Recognition of a tail fiber assembly protein by a minibinder

A tryptophan projects from a strand of the target, a tail fiber assembly protein, offering its broad indole ring to a partner. The site also includes an open strand edge, a loop bearing valine and tyrosine, and a leucine-rich helix.

The target sequence is MVKYEKWVWTNGAALNEKQVVVNIDCGNVSWYDLMDELDKQPDRWVVCVAPEGYITWATSGPVSGVYAPSEGHTVIVTDDVPFQEGDVLRNFEWTGATFLRKEEPKPVVRTKEDIMADLLKLQEELKAM

The starting binder, 63 residues forming three helices and a short strand, is GPYDIEEYAELFKGENAEEEANELAFKAYKKGDMELFQFYFQIYNRILYLKFGIKPYPFVFIV

Backbone model:
Amino acid sequence: MVKYEKWVWTNGAALNEKQVVVNIDCGNVSWYDLMDELDKQPDRWVVCVAPEGYITWATSGPVSGVYAPSEGHTVIVTDDVPFQEGDVLRNFEWTGATFLRKEEPKPVVRTKEDIMADLLKLQEELKAM
Amino acid sequence: GPYDIEEYAELFKGENAEEEANELAFKAYKKGDMELFQFYFQIYNRILYLKFGIKPYPFVFIV
């Protein structure tokens, strides 16, 4: 198990009026370099967790161009997770040392309509600001 | 709150999907909502990969 903790987002130089470089780093490790390295590794999971312990994304496949760790999150590279492809990630949590299945297995089947409602709510919050 | 980014990215499948995601990321960025910026920015990068096979490198946010 390899852990990359407390990722930091910084704005780089503006390339022009429309483009800003985003730097995403864990100490001296750039996410851009790490994601290319992780794409070459077989037989592993890459899991991103919030400081609160919830899983934001997980993949056994490619990482580059798909995911990035948010500010303060941890990326975990391991071959030992209690879940498999297709599992509902909200049923699992990170304790700081291991992954656990939550005791209350509510099958959270979110319909397309439920997800759309969440997205519309987030868009309305942006307009109101 | 916990959320699966892939579930939201599925909603950006239209002809202008990447532009829509970028506009939302830009609005969040301008308002200083870092969590929401990172959310839509990751959706934008996902759409670029799925539609065009582009690995965003470095990650460049369109404002």
């Amino acid at each position: 198990m390899v852990k990359y903790e407390k990722w930091v987002w910084t704005n780089g130089a503006a390339l022009n009026e429309k483009q800003v470089v985003v730097n995403i780093d864990c100490g001296n490790v750039s996410w851009y370099d790490l994601m290319d390295e992780l794409d070459k590794q077989p037989d592993r999971w890459v899991v991103c967790v919030a400081p609160e312990g919830y899983i934001t994304w997980a993949t056994s496949g490619p990482v580059s161009g798909v995911y990035a760790p948010s500010e303060g999150h941890t990326v975990i590279v391991t071959d030992d997770v209690p879940f498999q492809e297709g599992d509902v990630l909200r049923n699992f949590e990170w304790t700081g040392a291991t992954f656990l299945r939550k005791e209350e297995p509510k099958p959270v089947v979110r319909t397309k309509e439920d997800i759309m409602a969440d997205l519309l709510k987030l868009q309305e919050e942006l307009k109101a600001m | 709150g916990p959320y699966d980014i892939e579930e939201y990215a599925e909603l950006f499948k239209g002809e202008n999907a990447e532009e829509e995601a970028n506009e939302l990321a830009f609005k969040a960025y301008k308002k200083g909502d870092m969590e929401l910026f990172q959310f839509y920015f990751q959706i934008y990068n996902r759409i670029l990969y799925l539609k065009f096979g582009i690995k965003p490198y470095p990650f460049v946010f369109i404002v």

All structures and binding effects here are computed rather than measured, and may be mistaken. Each design makes changes to the best binder so far, called the parent.

The first design changes lysine 13 to serine, leucine 50 to lysine and tyrosine 57 to phenylalanine. Only Tyr57 reaches the target, grazing its Tyr32 and Met35. The prediction is unaltered binding, and the parent stays. Phe57 rests against target Tyr32, but hydrogen bonds from binder Glu6 and Lys31 disappear, perhaps offsetting the closer fit.

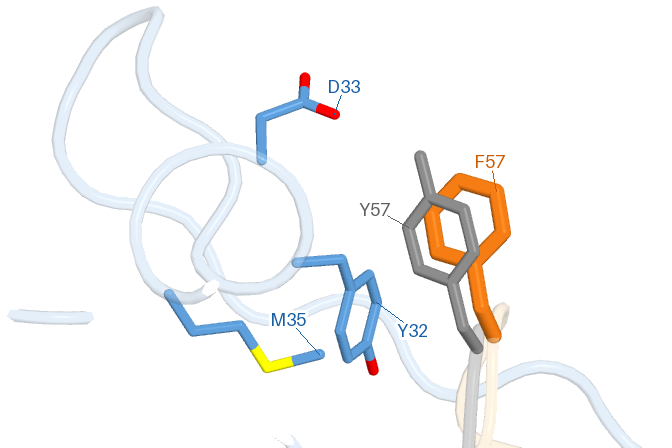
Tyrosine 57 to phenylalanine, with the old side chain gray, the new one orange, and target Tyr32, Asp33 and Met35 blue. These views use one predicted model apiece and draw its polar contacts as dashes; the description keeps to bonds found in a majority of the models.

The next design changes leucine 24 to methionine, phenylalanine 37 to leucine and glutamine 38 to methionine. Leu24 meets target Gln123 and Leu126, the other two touch target Trp9, and Gln38 hydrogen-bonds to the target's Glu71 backbone. Introduced into the parent, these produce no net change in predicted binding and are dropped. Leu37 leaves the indole and Met38 loses the hydrogen bond, though new contacts from binder Phe59 and Val60 may compensate.

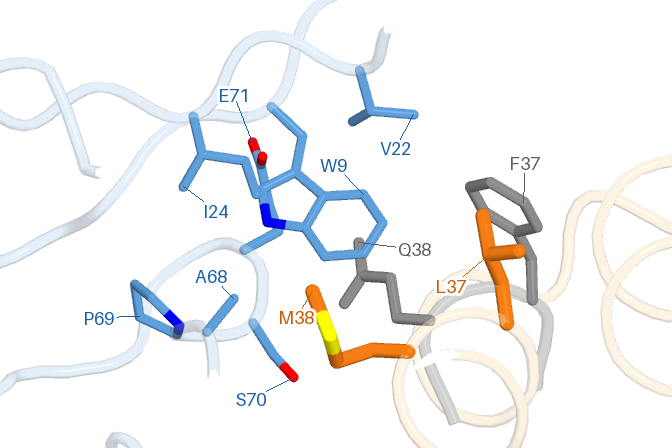
Glutamine 38 to methionine and phenylalanine 37 to leucine, with target Trp9, Ser70 and Glu71.

Glutamine 42 to arginine comes with lysine 55 to glutamate. Gln42 hydrogen-bonds to target Ala68 and Ser70, while Lys55 forms a salt bridge with target Asp36. In the model this looks like a step backward, and the parent stands. The binder cannot be placed reliably, so its new contacts are unknown. Crowding at position 42 or repulsion from target Asp36 is plausible.

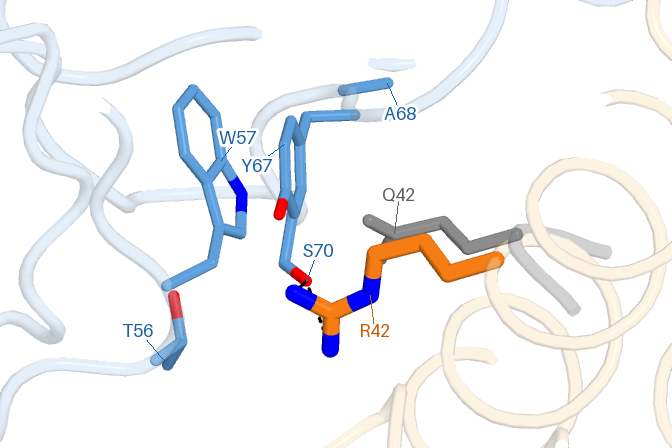
Glutamine 42 to arginine, with target Tyr67, Ala68 and Ser70.

Phenylalanine 59 to tryptophan enlarges a ring lying among target Ile24, Tyr32 and Ala68. This design is expected to bind about as avidly as the parent, which is retained. Trp59 keeps the backbone hydrogen bonds to target Val22 and Tyr32 and exchanges Ile24 for Trp9 and Tyr67, apparently an even trade.

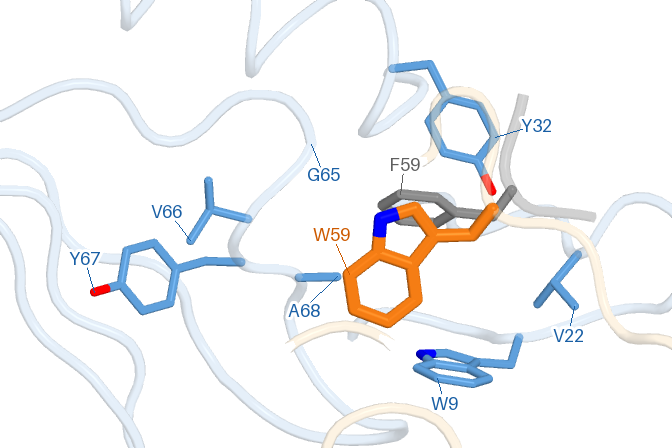
Phenylalanine 59 to tryptophan, with target Trp9, Tyr32, Tyr67 and Ala68.

Another design changes leucine 36 to phenylalanine, arginine 46 to leucine and valine 63 to tryptophan. Leu36 touches target Leu122 and Leu126, Arg46 touches target Val66, and Val63 pairs with target Lys18. Computed binding is essentially unchanged, and none is kept. Phe36 has the same partners, Leu46 only brushes Val66, and Trp63 adds target Val20, so small gains and losses may cancel.

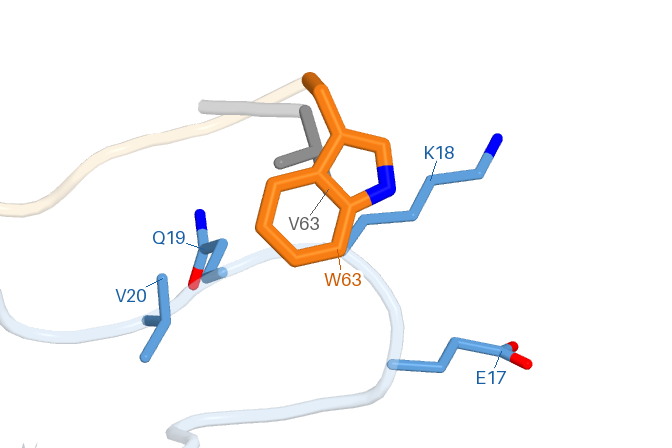
Valine 63 to tryptophan, with target Lys18, Gln19 and Val20.

Next come phenylalanine 26 to leucine, proline 58 to lysine and isoleucine 62 to asparagine. Phe26 has no lasting target contact, Pro58 lies against target Val21 and Tyr32, and Ile62 skims target Lys18 and Gln19. The prediction is greatly enhanced binding, and this design becomes the parent. Asn62 hydrogen-bonds to Gln19, Lys58 keeps proline's partners, and Leu26 stays off the interface. Elsewhere, binder Tyr3 reaches target Leu122. The new amide and a less constrained loop may help seat the binder's strand, but no single change can take the credit.

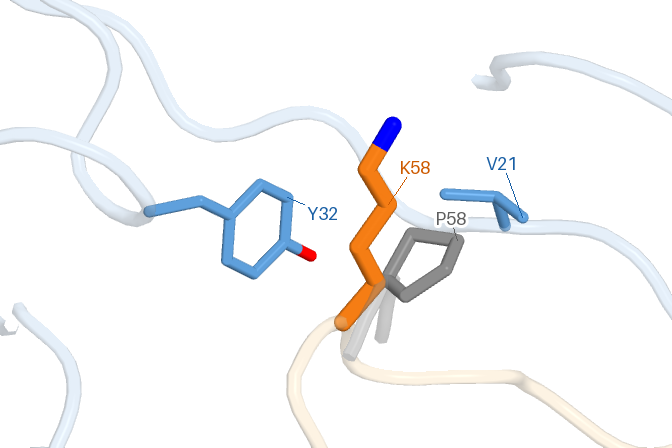
Proline 58 to lysine, with target Val21 and Tyr32.

Lysine 58 to tyrosine and valine 63 to glutamate flank that strand, where Lys58 meets target Val21 and Tyr32 and Val63 pairs with the target's Lys18 backbone. Introduced into the parent, they produce a predicted loss in binding and are discarded. Those contacts persist and Glu63 adds target Val20, so local packing does not explain the loss. Farther away, binder Gly1 loses its hydrogen bond to target Tyr54.

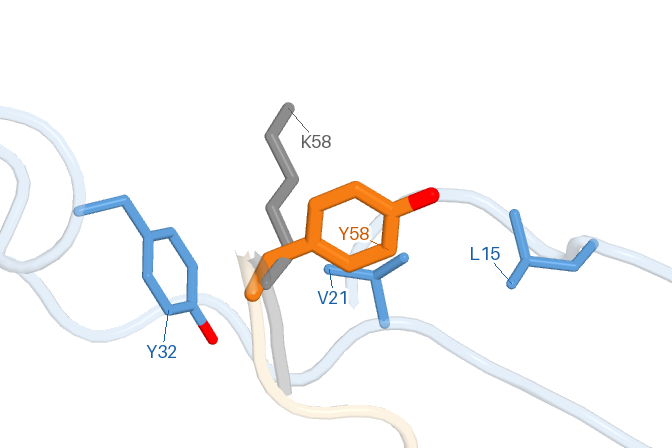
Lysine 58 to tyrosine, with target Leu15, Val21 and Tyr32.

Lysine 27 to glutamate and tyrosine 57 to lysine alter peripheral residues, the first grazing target Leu126 and the second target Tyr32 and Met35. The modelled design looks like an improvement, and both changes carry forward. Glu27 settles against Leu126, while Lys57 remains marginal. A better charge match with nearby target Lys127 is possible, although no salt bridge appears and the changes are not tested separately.

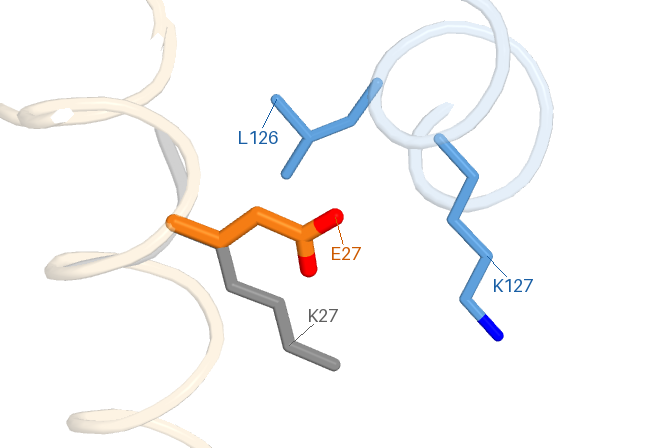
Lysine 27 to glutamate, with target Leu126 and Lys127.

Phenylalanine 59 to methionine replaces the ring now lying against target Tyr32, Gly65 and Ala68. This binder is expected to bind less avidly than the parent and is set aside. Met59 preserves the backbone hydrogen bonds but loses Gly65, and distant contacts shift. Since tryptophan is tolerated here, the site seems to prefer a broad aromatic face to a flexible chain.

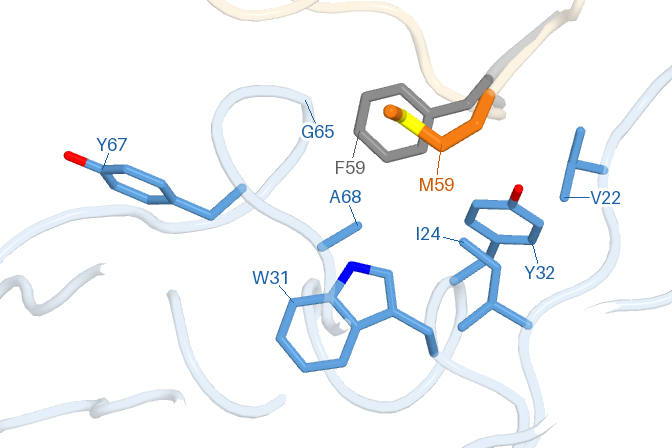
Phenylalanine 59 to methionine, with target Val22, Tyr32, Gly65 and Ala68.

Lysine 55 to phenylalanine changes a loop residue that, in this parent, lies along target Gly65 and Val66. Predicted binding is severely impaired, so lysine stays. Phe55 touches only Val66. That modest difference hardly explains so large an effect, and the missing positive charge may matter.

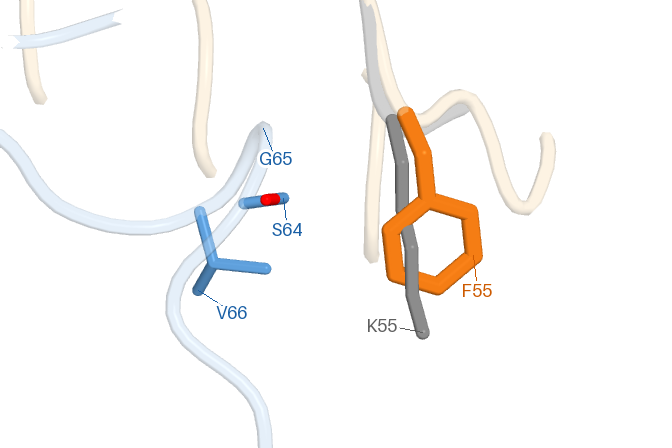
Lysine 55 to phenylalanine, with target Ser64, Gly65 and Val66.

Arginine 46 to phenylalanine alters the third helix where it meets target Val66. The calculation calls for enhanced binding, making this the new parent. Phe46 spans target Val66 and Tyr67, while binder Glu6 gains a hydrogen bond to Tyr67 and binder Ile5 pairs with the target's Thr56 backbone. Leucine here scarcely reached Val66, suggesting that the ring's reach and shape count beyond simple hydrophobicity.

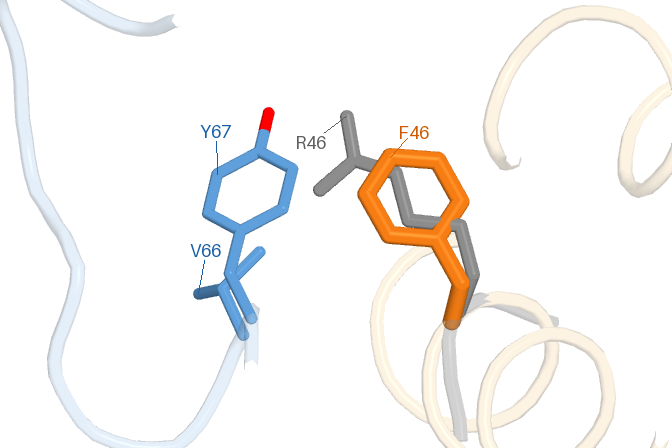
Arginine 46 to phenylalanine, with target Val66 and Tyr67.

The following design changes tyrosine 3 to glutamate, lysine 57 to tyrosine and lysine 58 to proline. Tyr3 touches target Leu122, and both lysines lie by target Tyr32. Introduced into the parent, these produce a large predicted loss in binding and are rejected. Glu3 leaves Leu122 for a salt bridge with target Arg90, while Tyr57 and Pro58 both contact Tyr32. The loss may reflect a rearranged amino terminus, the reversal of earlier changes, or both.

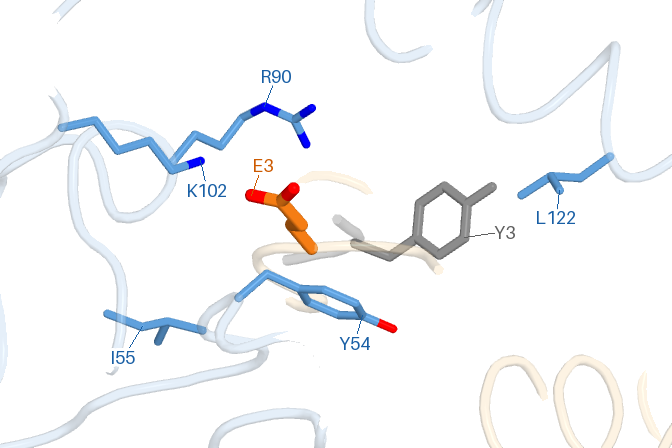
Tyrosine 3 to glutamate, with target Tyr54, Arg90 and Leu122.

Isoleucine 5 to leucine accompanies leucine 24 to glutamate and phenylalanine 41 to valine. Ile5 pairs with target Thr56, Leu24 meets target Gln123, and Phe41 bridges target Trp9 and Val22. In the model this looks like a long step backward, and the parent remains. Leu5 keeps its pairing, but Val41 falls short of Val22, Glu24 scarcely meets Gln123, and binder Glu27 and Ala28 leave target Leu126. Thinner nonpolar packing in both regions is a likely cause.

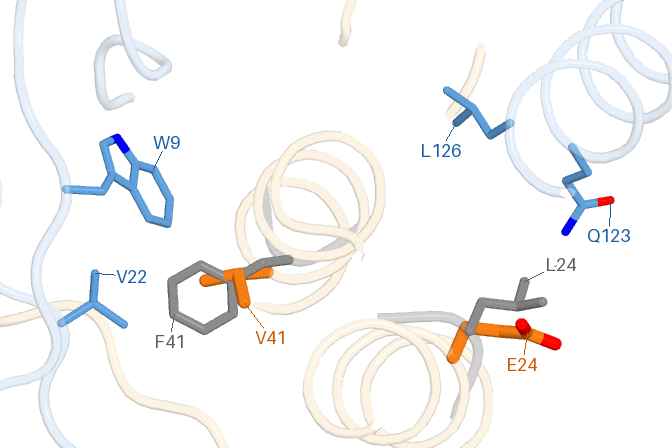
Phenylalanine 41 to valine and leucine 24 to glutamate, with target Trp9, Val22, Gln123 and Leu126.

Glutamine 42 to phenylalanine replaces an amide hydrogen-bonded to target Ser70. The resulting binder is expected to hold the target less avidly than the parent and is not kept. Phe42 contacts target Trp57, Tyr67 and Ala68, but its ring cannot supply that bond, and binder Tyr8 loses its own to target Arg110. The added packing apparently fails to repay the polar losses.

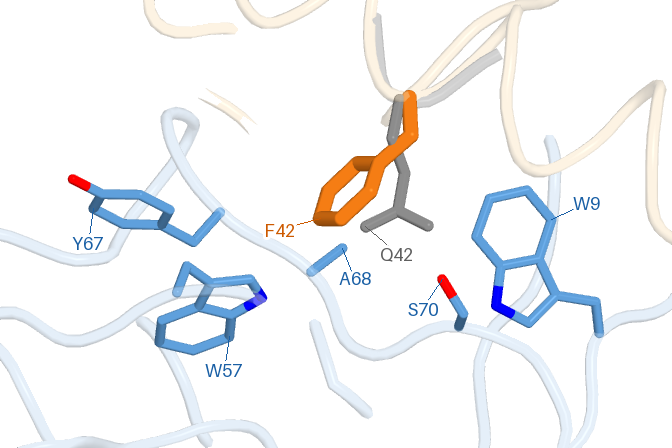
Glutamine 42 to phenylalanine, with target Trp57, Tyr67, Ala68 and Ser70.

Leucine 11 to isoleucine comes with valine 60 to serine. Leu11 sits against target Ile115, Met116 and Leu119, and Val60 against target Leu15 and Gln19. Computed binding is impaired, leaving the parent in place. Ile11 keeps the same partners, whereas Ser60 makes only glancing contacts and binder Asn62 loses its bond to Gln19. This points tentatively to serine, which is less hydrophobic and less suited to strands than valine.

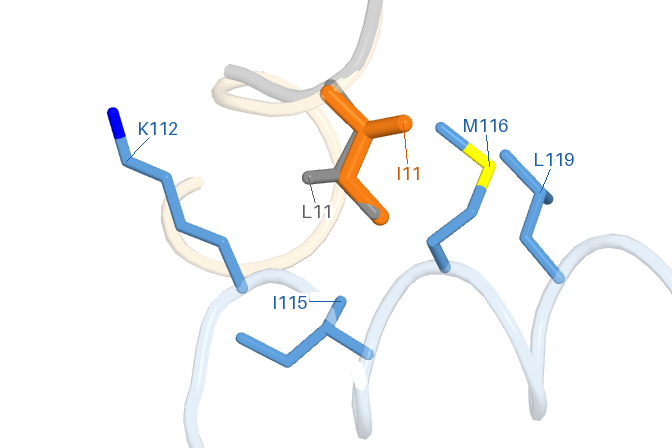
Leucine 11 to isoleucine, with target Ile115, Met116 and Leu119.

Glycine 1 to phenylalanine is combined with glutamine 42 to phenylalanine. The old residues hydrogen-bond to target Tyr54 and Ser70, respectively. The prediction is sharply reduced binding, and neither change is adopted. Phe1 moves to target Leu122, and Phe42 lies among target Trp9, Ala68, Pro69 and Ser70. Both hydrogen bonds vanish, as does the salt bridge from binder Glu7 to target Arg110, so a disturbed amino terminus may compound the cost at position 42.

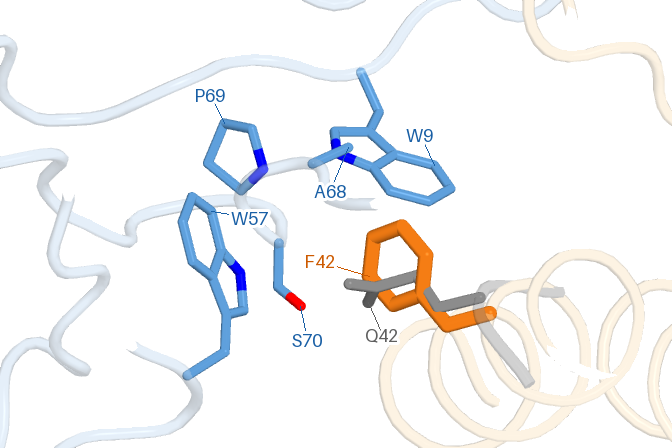
Glutamine 42 to phenylalanine, with target Trp9, Ala68, Pro69 and Ser70.

The best design overall is the parent established by arginine 46 to phenylalanine. It differs from the start at Leu26, Glu27, Phe46, Lys57, Lys58 and Asn62, and is predicted to bind far better, with a confidently modelled interface.

Its sequence is GPYDIEEYAELFKGENAEEEANELALEAYKKGDMELFQFYFQIYNFILYLKFGIKPKKFVFNV

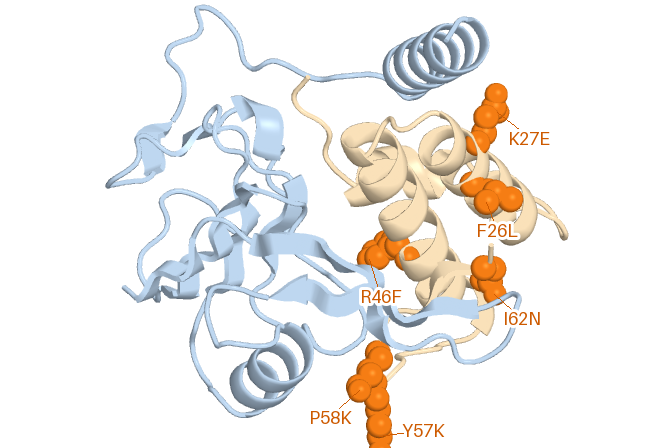
The final complex, with the target pale blue, the binder pale orange and the changed side chains as orange spheres.

The predictions favor a binder whose residues 59 to 63 pair backbone to backbone with target Val22, Val20 and Lys18, with nonpolar Val60 and the amide of Asn62 alongside. They favor aromatic rings at binder positions 46 and 59 against the target loop around Tyr67, and probably at 41 against target Trp9 and Val22. Along the target helix, binder Leu11, Leu24 and Leu36 supply nonpolar contact, while Glu7 and Tyr8 engage target Arg110.

The predictions also favor keeping binder Gln42 for its hydrogen bond and lysine at 55. Glu27, Lys57 and Lys58, like Leu26 and Asn62, have support only in combination. They disfavor phenylalanine at 42 or 55, methionine at 59 and, less certainly, smaller side chains at 41 or 60 and changes that rearrange the amino terminus. A ring appears most useful where it extends existing packing without displacing a hydrogen bond or a useful charge.